# Interface replacements in an antibody Fv against an L7Ae-like protein

The starting design is an antibody Fv modelled against the 50S ribosomal protein L7Ae-like protein of a Clostridia bacterium, where it lies across a strand and the N-terminal helix.

Target sequence: MLMHRLKDAEEKVVGYKQALKAIERGRAQLVFLADNAPENLRVSILEMCQNRGVAIVEVASMTDLGKACGIQVDASVAAILNPHHHNS

Starting design: VH: EVKLVESGGGLVQPGGSLRLSCATSGFTFSNSFMAWVRQPPGKALEWLAFIFNEALGSTTDYSASVKGRFTISRDNSQSILYLQMNTLRAEDSATYYCARASFVYNFYEYWGQGTLVTVSA VL: QVLMTQTPLSLPVSLGDQASISCRSSQSPPEWNIAPYYEWYLQKPGQSPKLLIYKMSRRASGVPDRFSGSGSGTDFTLKISRVEAEDLGVYYCFQGSDSFSTFGGGTKLEIK

Folding the sequences together gives this model.
Amino acid sequence: MLMHRLKDAEEKVVGYKQALKAIERGRAQLVFLADNAPENLRVSILEMCQNRGVAIVEVASMTDLGKACGIQVDASVAAILNPHHHNS
Amino acid sequence: EVKLVESGGGLVQPGGSLRLSCATSGFTFSNSFMAWVRQPPGKALEWLAFIFNEALGSTTDYSASVKGRFTISRDNSQSILYLQMNTLRAEDSATYYCARASFVYNFYEYWGQGTLVTVSA
Amino acid sequence: QVLMTQTPLSLPVSLGDQASISCRSSQSPPEWNIAPYYEWYLQKPGQSPKLLIYKMSRRASGVPDRFSGSGSGTDFTLKISRVEAEDLGVYYCFQGSDSFSTFGGGTKLEIK
Repeated sequence: MLMHRLKDAEEKVVGYKQALKAIERGRAQLVFLADNAPENLRVSILEMCQNRGVAIVEVASMTDLGKACGIQVDASVAAILNPHHHNS
Repeated sequence: EVKLVESGGGLVQPGGSLRLSCATSGFTFSNSFMAWVRQPPGKALEWLAFIFNEALGSTTDYSASVKGRFTISRDNSQSILYLQMNTLRAEDSATYYCARASFVYNFYEYWGQGTLVTVSA
Repeated sequence: QVLMTQTPLSLPVSLGDQASISCRSSQSPPEWNIAPYYEWYLQKPGQSPKLLIYKMSRRASGVPDRFSGSGSGTDFTLKISRVEAEDLGVYYCFQGSDSFSTFGGGTKLEIK
């Protein structure tokens, strides 16, 4: 169910910097974080999501997350964005 | 401190309905993922239903055993989780627990004390 | 349908013994999956379940280090290095994922 949401999401970002920016701006609906991503990236994402009340889902590997995002490379972080209506 | 308190259990006839409540405190309820789990007397735990947080539209998921008969819902303004149980059967007799999933989507860190539902003619 | 098979159903021990409880999933997760949420819970008589182990091997807050979880693939084990009276009760394994969420059948740890 959750990984299907990522695969089917029309508005999503992939990558640490884009995901972090989306979280900071209150645009991230759900964040996906690879369990084998670099620890400093993991700590930053977890801290920001906790501070903003954004749900996080752990994915077994960066390879699995990349596949779910429909890209040919590994991904450390991805986020489903709120619908293209306003962030509230 | 996190608290979860179930209520609304009791004796009901087959085919009847009950609504269970789970009053919560000590955390930001609207950010939480919540579940209902039951345990028939002397038997194993059974996962029943899950509800996502407000940000994910409070969408729901159900086990096959209760899908179509039970409805999980939440009142984020009052911090209460609900389970509406319809078309009750003898096999639904159990202690019903509410539980909160951890902030990282994970297993259930906090549990209520449970409320007993007995379905008997 | 995915099943969680837990063995043994009953485990009589003497205090101070090692105890080992096994759990097996009938199928591997799909090719892409959320990180496995393999957990162990203890339910003492008359109490609600309490989380012991999450993410296969991590102890929950306040859980003594005599409890350890391990495993690979579809096979998972909970070990108690020295059983104490407070450890008695029923142990449940659990797997939650996009593919399924289910408890094992339970293992009753009891004194001989």

Binder residues carry HC (heavy chain) or LC (light chain), and numbering is sequential along each chain. All structures and changes in binding are computed, and none has been checked by measurement.

Along the strand, HC Phe33, HC Phe103 and LC Ile34 rest on target Ala55, Ile56 and Val57, respectively. LC Ala35 and LC Tyr37 hydrogen-bond to the backbone of target Glu58, while LC Lys55 forms salt bridges with target Asp35 and Glu58. At the helix, HC Phe52 covers target Leu2 and HC Thr59 hydrogen-bonds to target Arg5.

## HC Ala55His and Leu56Glu; LC Trp32Leu and Asp98Tyr

The HC Ala55 backbone hydrogen-bonds to target Gln29, and HC Leu56 lies against target Gln29 and Leu30. LC Trp32 and LC Asp98 cover the target's first three residues.

Replacing all four is predicted to diminish binding, so the starting design remains the working design. The mutant cannot be placed reliably. A charge beside target Leu30 may be costly, but no replacement is tested alone.

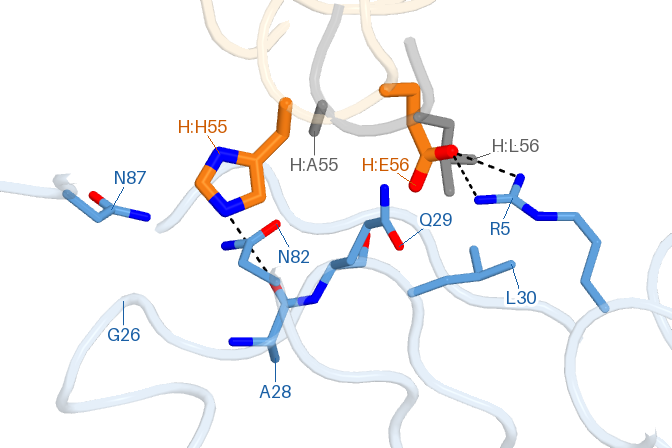
HC Leu56Glu and Ala55His near target Arg5, Gln29 and Leu30, with old side chains gray, new ones orange and target residues blue. Only one of the repeated predictions is pictured each time, with dashes for its possible hydrogen bonds; the text goes by what most predictions agree on, which may be fewer bonds.

## HC Phe33Ile; LC Asn33Asp, Ala35Lys and Asp98Asn

HC Phe33 contacts target Ala55, LC Asn33 grazes target Met3, Val59 and Ala60, LC Ala35 pairs with the backbone of target Glu58, and LC Asp98 meets target Met1 and Leu2.

This combination is expected to hurt and is set aside. Its pose is uncertain; losing the aromatic ring or fitting a long lysine against the strand could contribute.

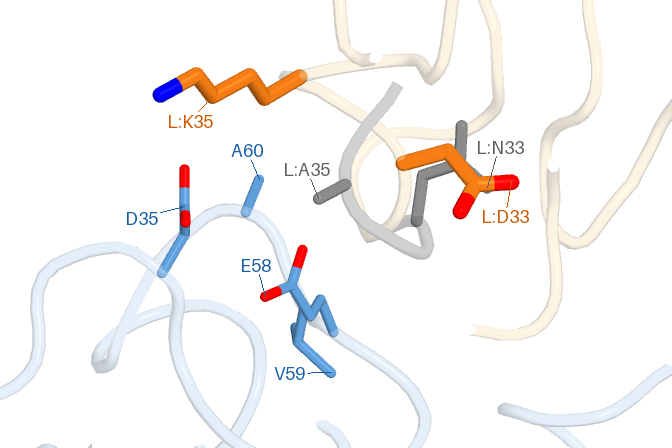
LC Ala35Lys and Asn33Asp, overlaid on the earlier pose, near target Asp35, Glu58, Val59 and Ala60.

## HC Asn31Gln, Ala55Thr and Leu56Ile; LC Asp98Leu

HC Asn31 sits against target Gly53, HC Ala55 and HC Leu56 engage target Gln29, and LC Asp98 hydrogen-bonds to the backbone of target Leu2.

Predicted affinity falls, and the working design is unchanged. No dependable pose emerges. Two adjacent β-branched residues might strain CDR-H2, and a leucine side chain cannot hydrogen-bond as aspartate does.

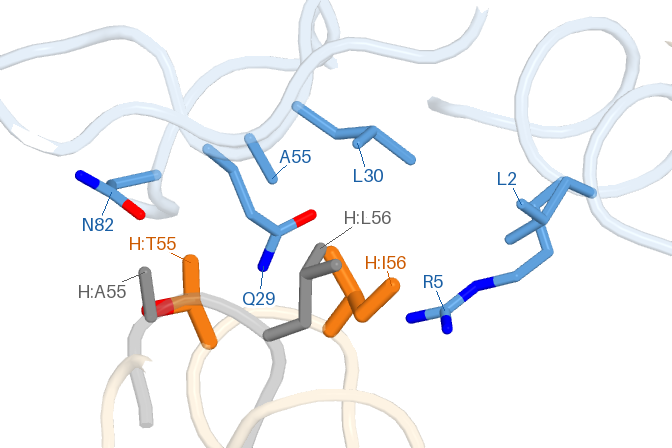
HC Leu56Ile and Ala55Thr beside target Gln29, Leu30 and Asn82.

## HC Tyr105Met; LC Ser97Leu

HC Tyr105 only brushes target Leu2, and LC Ser97 has no persistent contact with the target.

The pair is predicted to boost binding, and the mutant becomes the working design. Neither new residue holds a steady contact, but HC Phe103 gains a backbone-to-backbone hydrogen bond with target Ile56. The benefit may therefore be indirect, through a shift in CDR-H3.

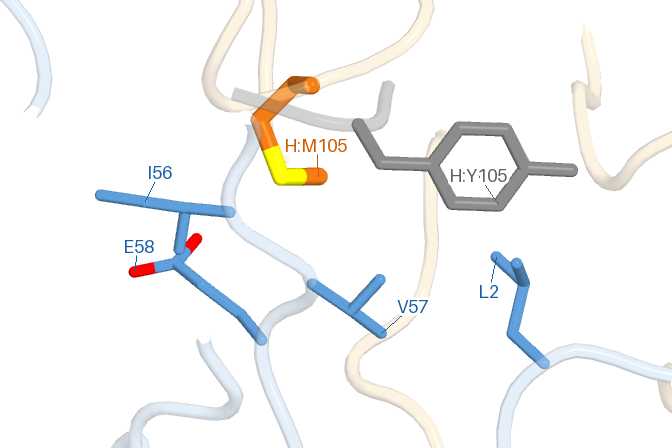
HC Tyr105Met with target Leu2, Ile56, Val57 and Glu58.

## LC Trp32Phe and Ala35Leu

In the working design, LC Trp32 grazes target Asp64, while LC Ala35 rests on target Glu58 and pairs with its backbone.

These replacements are predicted to be neutral and are not kept. LC Phe32 reaches target Met3, Lys7, Lys67 and Ala68. LC Leu35 retains the backbone bond and adds contacts with target Asp35, Val59 and Ala60. There appears to be room here, although broader contact brings no predicted advantage.

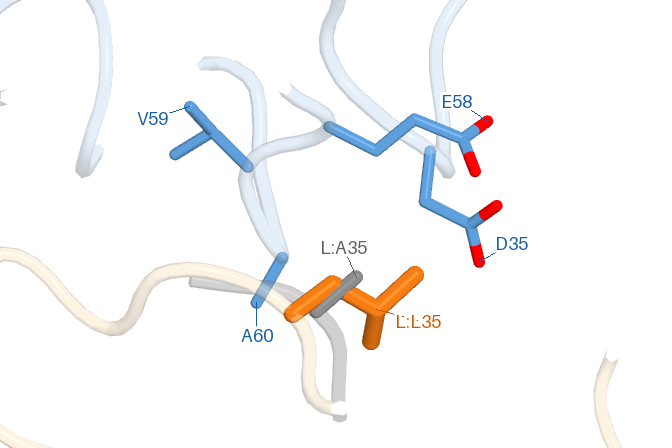
LC Ala35Leu with target Asp35, Glu58, Val59 and Ala60.

## HC Leu56Ser; LC Tyr37Arg, Lys55Leu and Asp98Ser

HC Leu56 covers target Gln29 and Leu30, LC Tyr37 lightly touches target Glu58, and LC Asp98 contacts target Met1. LC Lys55 bridges target Asp35 and Glu58.

Predicted affinity falls sharply, and the mutant is discarded. It has no reliable pose. Leucine cannot supply the salt bridges of LC Lys55, a plausible cost that cannot be separated from the other changes.

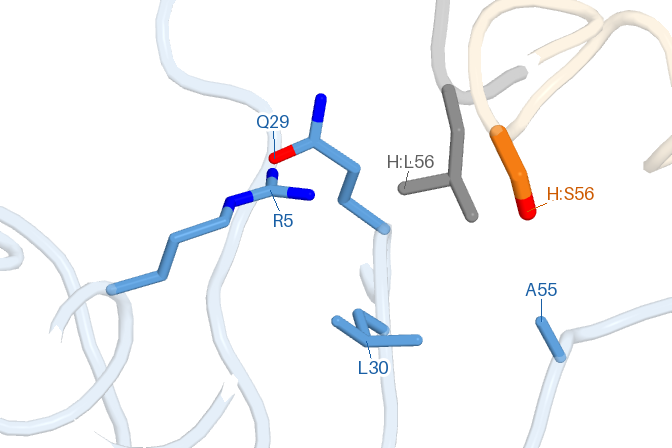
HC Leu56Ser near target Arg5, Gln29, Leu30 and Ala55.

## HC Phe33Gly, Thr59Ala and Phe103Glu; LC Trp32Leu

HC Phe33 rests on target Ala55, and HC Phe103 contacts target Gln50 while pairing with the backbone of target Ile56. HC Thr59 and LC Trp32 skim target Arg5 and Asp64, respectively.

The set is predicted to be strongly deleterious and is not retained. The model cannot settle on a placement. Removing two aromatic rings and introducing a charge probably undermines the nonpolar packing beside the strand.

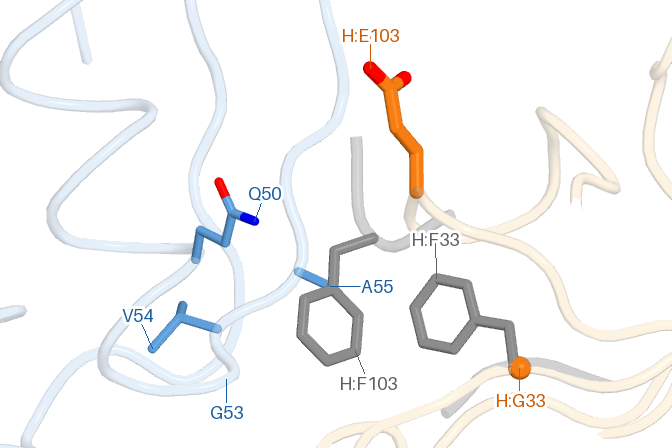
HC Phe103Glu and Phe33Gly, overlaid on the earlier pose, near target Gln50, Gly53, Val54 and Ala55.

## HC Leu56Ile; LC Lys55Arg

HC Leu56 lies on target Gln29 and Leu30. LC Lys55 pairs with target Asp35 and Glu58, close to the positive charge of target Arg42.

Though chemically conservative, the replacements are expected to hurt greatly, and the working design stands. The pose is unresolved. Arginine's bulkier head may fit poorly beside target Arg42, but HC Leu56Ile also occurs in an earlier unfavorable mutant and could share the blame.

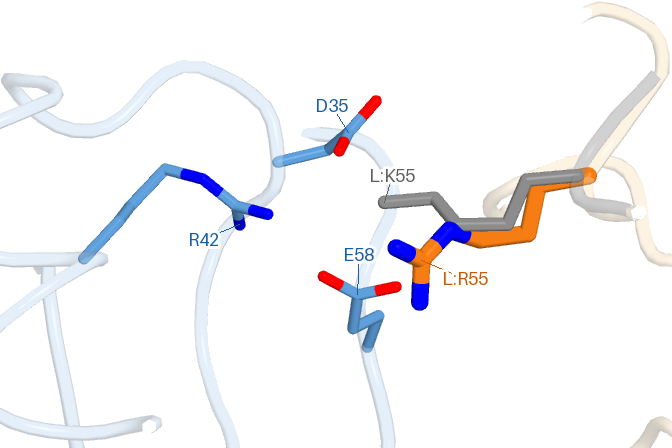
LC Lys55Arg, overlaid on the earlier pose, with target Asp35, Arg42 and Glu58.

## HC Asn31Arg, Phe103Val and Asn106Trp; LC Asp98Glu

HC Asn31 grazes target Gly53, HC Phe103 engages target Gln50 and Ile56, and LC Asp98 touches target Met1. HC Asn106 makes no lasting contact.

Together the replacements are predicted to be beneficial, and all enter the working design. HC Trp106 lies against target Leu2, Ile56 and Val57 and hydrogen-bonds to the backbone of that isoleucine. HC Arg31 bonds to the backbone of target Arg52, HC Val103 meets target Gly53, and LC Glu98 covers target Met1 and Leu2.

Nearby, HC Val104 gains contact with target Cys49 and Gln50, and LC Tyr37 regains its bond to target Glu58. Tryptophan filling a hydrophobic patch is an attractive explanation, although its contribution is not isolated.

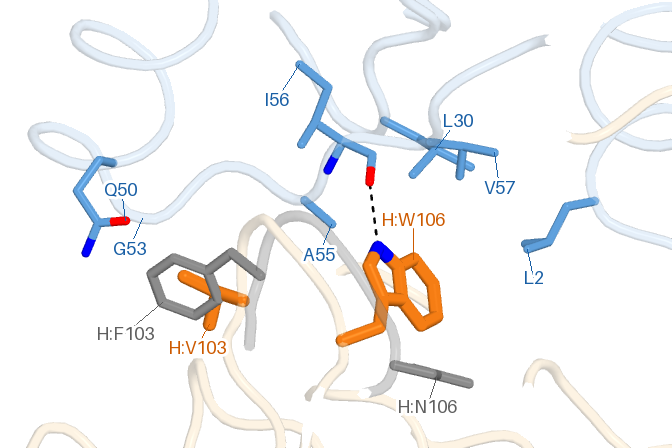
HC Phe103Val and Asn106Trp with target Leu2, Gln50, Gly53, Ile56 and Val57.

## LC Arg58Leu

LC Arg58 forms a salt bridge with target Glu58 but also lies near the like-charged target Arg42.

Leucine is predicted to be harmful, so arginine stays. LC Leu58 has no stable contact, LC Lys55 now sits close to target Arg42, and HC Val104 loses target Cys49. The salt bridge apparently outweighs the repulsion in this setting.

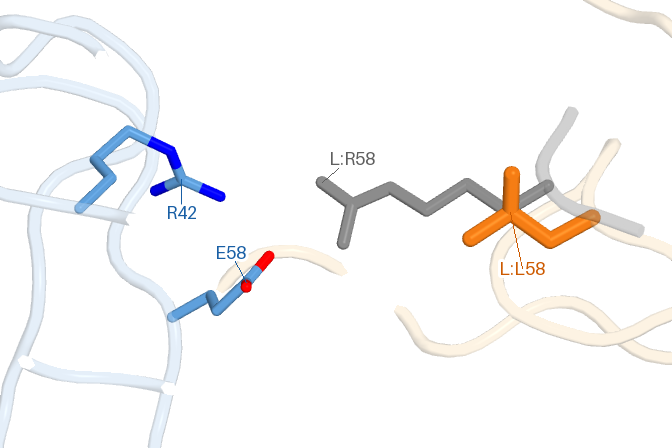
LC Arg58Leu with target Arg42 and Glu58.

## HC Met105Tyr

HC Met105 now rests against target Leu46, and this replacement restores the starting tyrosine.

Predicted affinity rises, and tyrosine is carried forward. HC Tyr105 only skims target Leu46 and Gln50, so the contacts do not explain the gain. The earlier benefit may have come from LC Ser97Leu, or the preference here may have changed as CDR-H3 was remodelled.

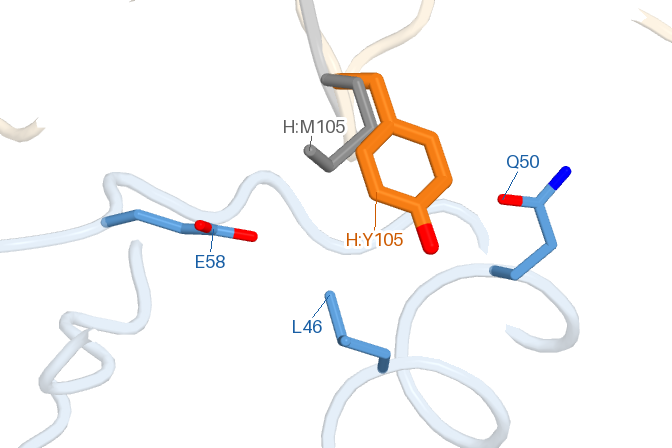
HC Met105Tyr near target Leu46, Gln50 and Glu58.

## HC Ala55Val; LC Glu98Lys

HC Ala55 makes glancing contact with target Gln29 and Asn82, and LC Glu98 lies on target Leu2.

The mutant is predicted to be harmless but no better, and is not adopted. HC Val55 settles against target Gln29, and LC Lys98 still contacts target Leu2. Tolerance of the charge reversal suggests that this contact relies on the aliphatic stem common to glutamate and lysine.

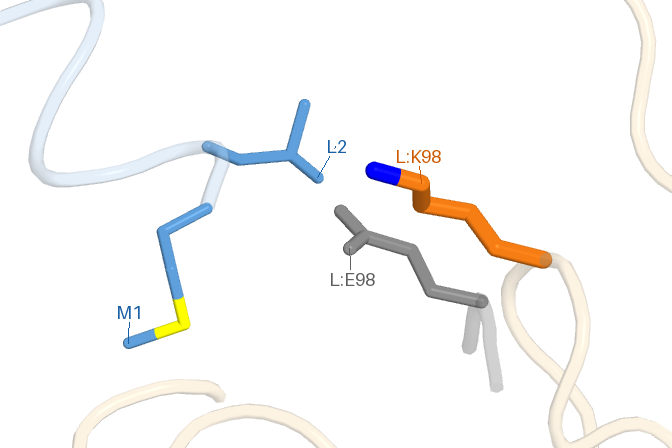
LC Glu98Lys beside target Met1 and Leu2.

## HC Leu56Asp; LC Ile34Tyr

HC Leu56 contacts target Gln29 and Leu30, while LC Ile34 touches target Leu2 and Val57.

Predicted affinity holds roughly level, leaving the working design as it is. HC Asp56 trades its packing for a salt bridge with target Arg5. LC Tyr34 contacts target Met3 and Val57 and hydrogen-bonds to the methionine's backbone. The new polar interactions may simply offset the lost packing.

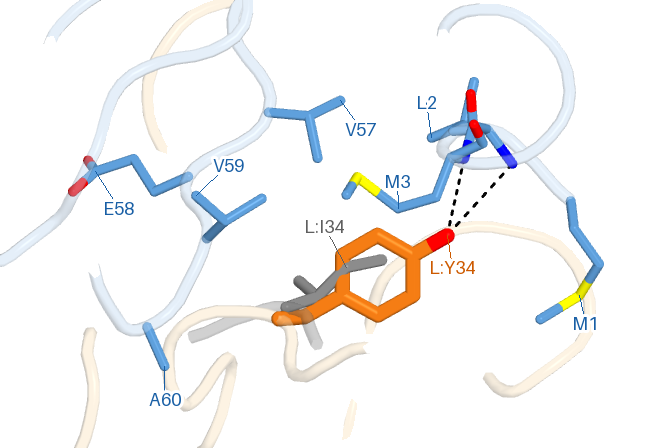
LC Ile34Tyr with target Leu2, Met3 and Val57.

## HC Val103Asn and Phe107Thr

HC Val103 sits on target Gly53 and Ala55 and pairs with the backbone of target Ile56. HC Phe107 has no sustained target contact.

The pair is predicted to diminish binding and is dropped. HC Asn103 keeps the backbone pairing but exchanges its packing for a hydrogen bond to target Gly53, and HC Val104 loses target Cys49. The site may prefer a nonpolar side chain, or HC Phe107 may support the loop from within.

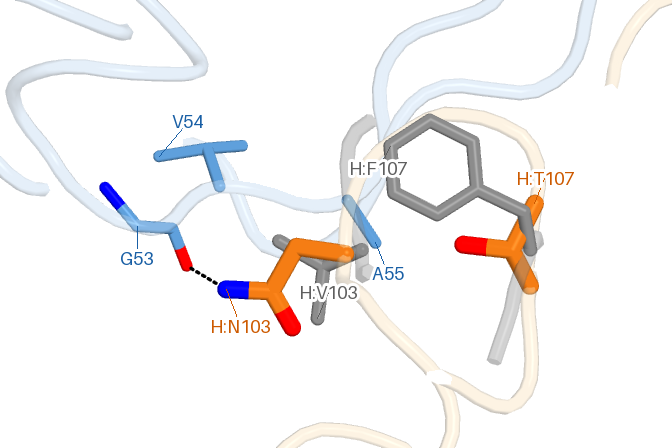
HC Val103Asn and Phe107Thr with target Gly53, Val54 and Ala55.

## LC Asn33Gly and Ile34Val

LC Asn33 contacts target Met3 and Asp64 and pairs with the backbone of target Ala60. LC Ile34 rests on target Leu2 and Val57.

The smaller residues are expected to help, and both are kept. LC Gly33 preserves the backbone bond, LC Val34 shifts to target Met3, and LC Trp32 comes to lie on target Asp64. Reduced bulk may let CDR-L1 seat more comfortably.

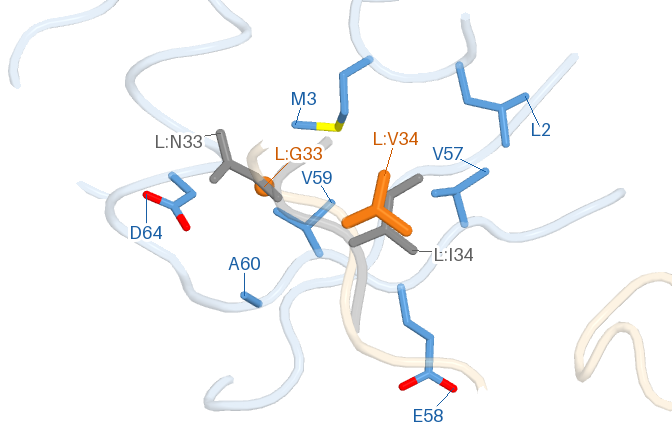
LC Asn33Gly and Ile34Val near target Met3, Val57, Ala60 and Asp64.

## The resulting design and what the target favors

The best design carries HC Asn31Arg, Phe103Val and Asn106Trp, with LC Asn33Gly, Ile34Val, Ser97Leu and Asp98Glu. It is predicted to bind far better than the starting design, with a confidently modelled interface.

Final design: VH: EVKLVESGGGLVQPGGSLRLSCATSGFTFSRSFMAWVRQPPGKALEWLAFIFNEALGSTTDYSASVKGRFTISRDNSQSILYLQMNTLRAEDSATYYCARASVVYWFYEYWGQGTLVTVSA VL: QVLMTQTPLSLPVSLGDQASISCRSSQSPPEWGVAPYYEWYLQKPGQSPKLLIYKMSRRASGVPDRFSGSGSGTDFTLKISRVEAEDLGVYYCFQGLESFSTFGGGTKLEIK

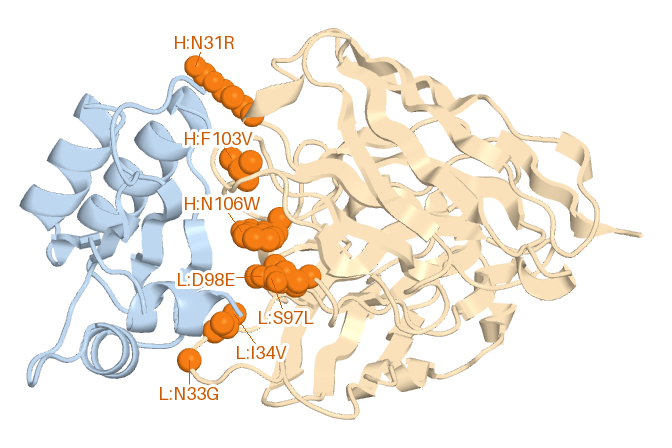
The final complex, with the target pale blue, the binder pale orange and side chains that differ from the start as orange spheres.

The predictions favor a binder that satisfies the backbone along the target's strand. HC Val103 and HC Trp106 bond to target Ile56, LC Ala35 and LC Tyr37 to target Glu58, and LC Gly33 to target Ala60. Small residues suit LC positions 33 and 34, while LC position 35 accommodates alanine or leucine.

Around these bonds, the models favor nonpolar packing: aromatic HC Phe33 on target Ala55, HC Phe52 and HC Trp106 on target Leu2, and compact HC Val103 and HC Val104 between target Cys49 and Ile56. At the target's N-terminus, LC Glu31 hydrogen-bonds to the backbone, and LC position 98 accepts a long side chain of either charge.

Target Asp35 and Glu58 are best served by lysine at LC position 55. Arginine is preferred to leucine at LC position 58, although its salt bridge does not persist in the final model. The predictions argue against removing these positive charges, stripping the ring from HC Phe33, or placing a polar residue at HC position 103. Of these cautions, only the one for LC Arg58 rests on a replacement tested alone.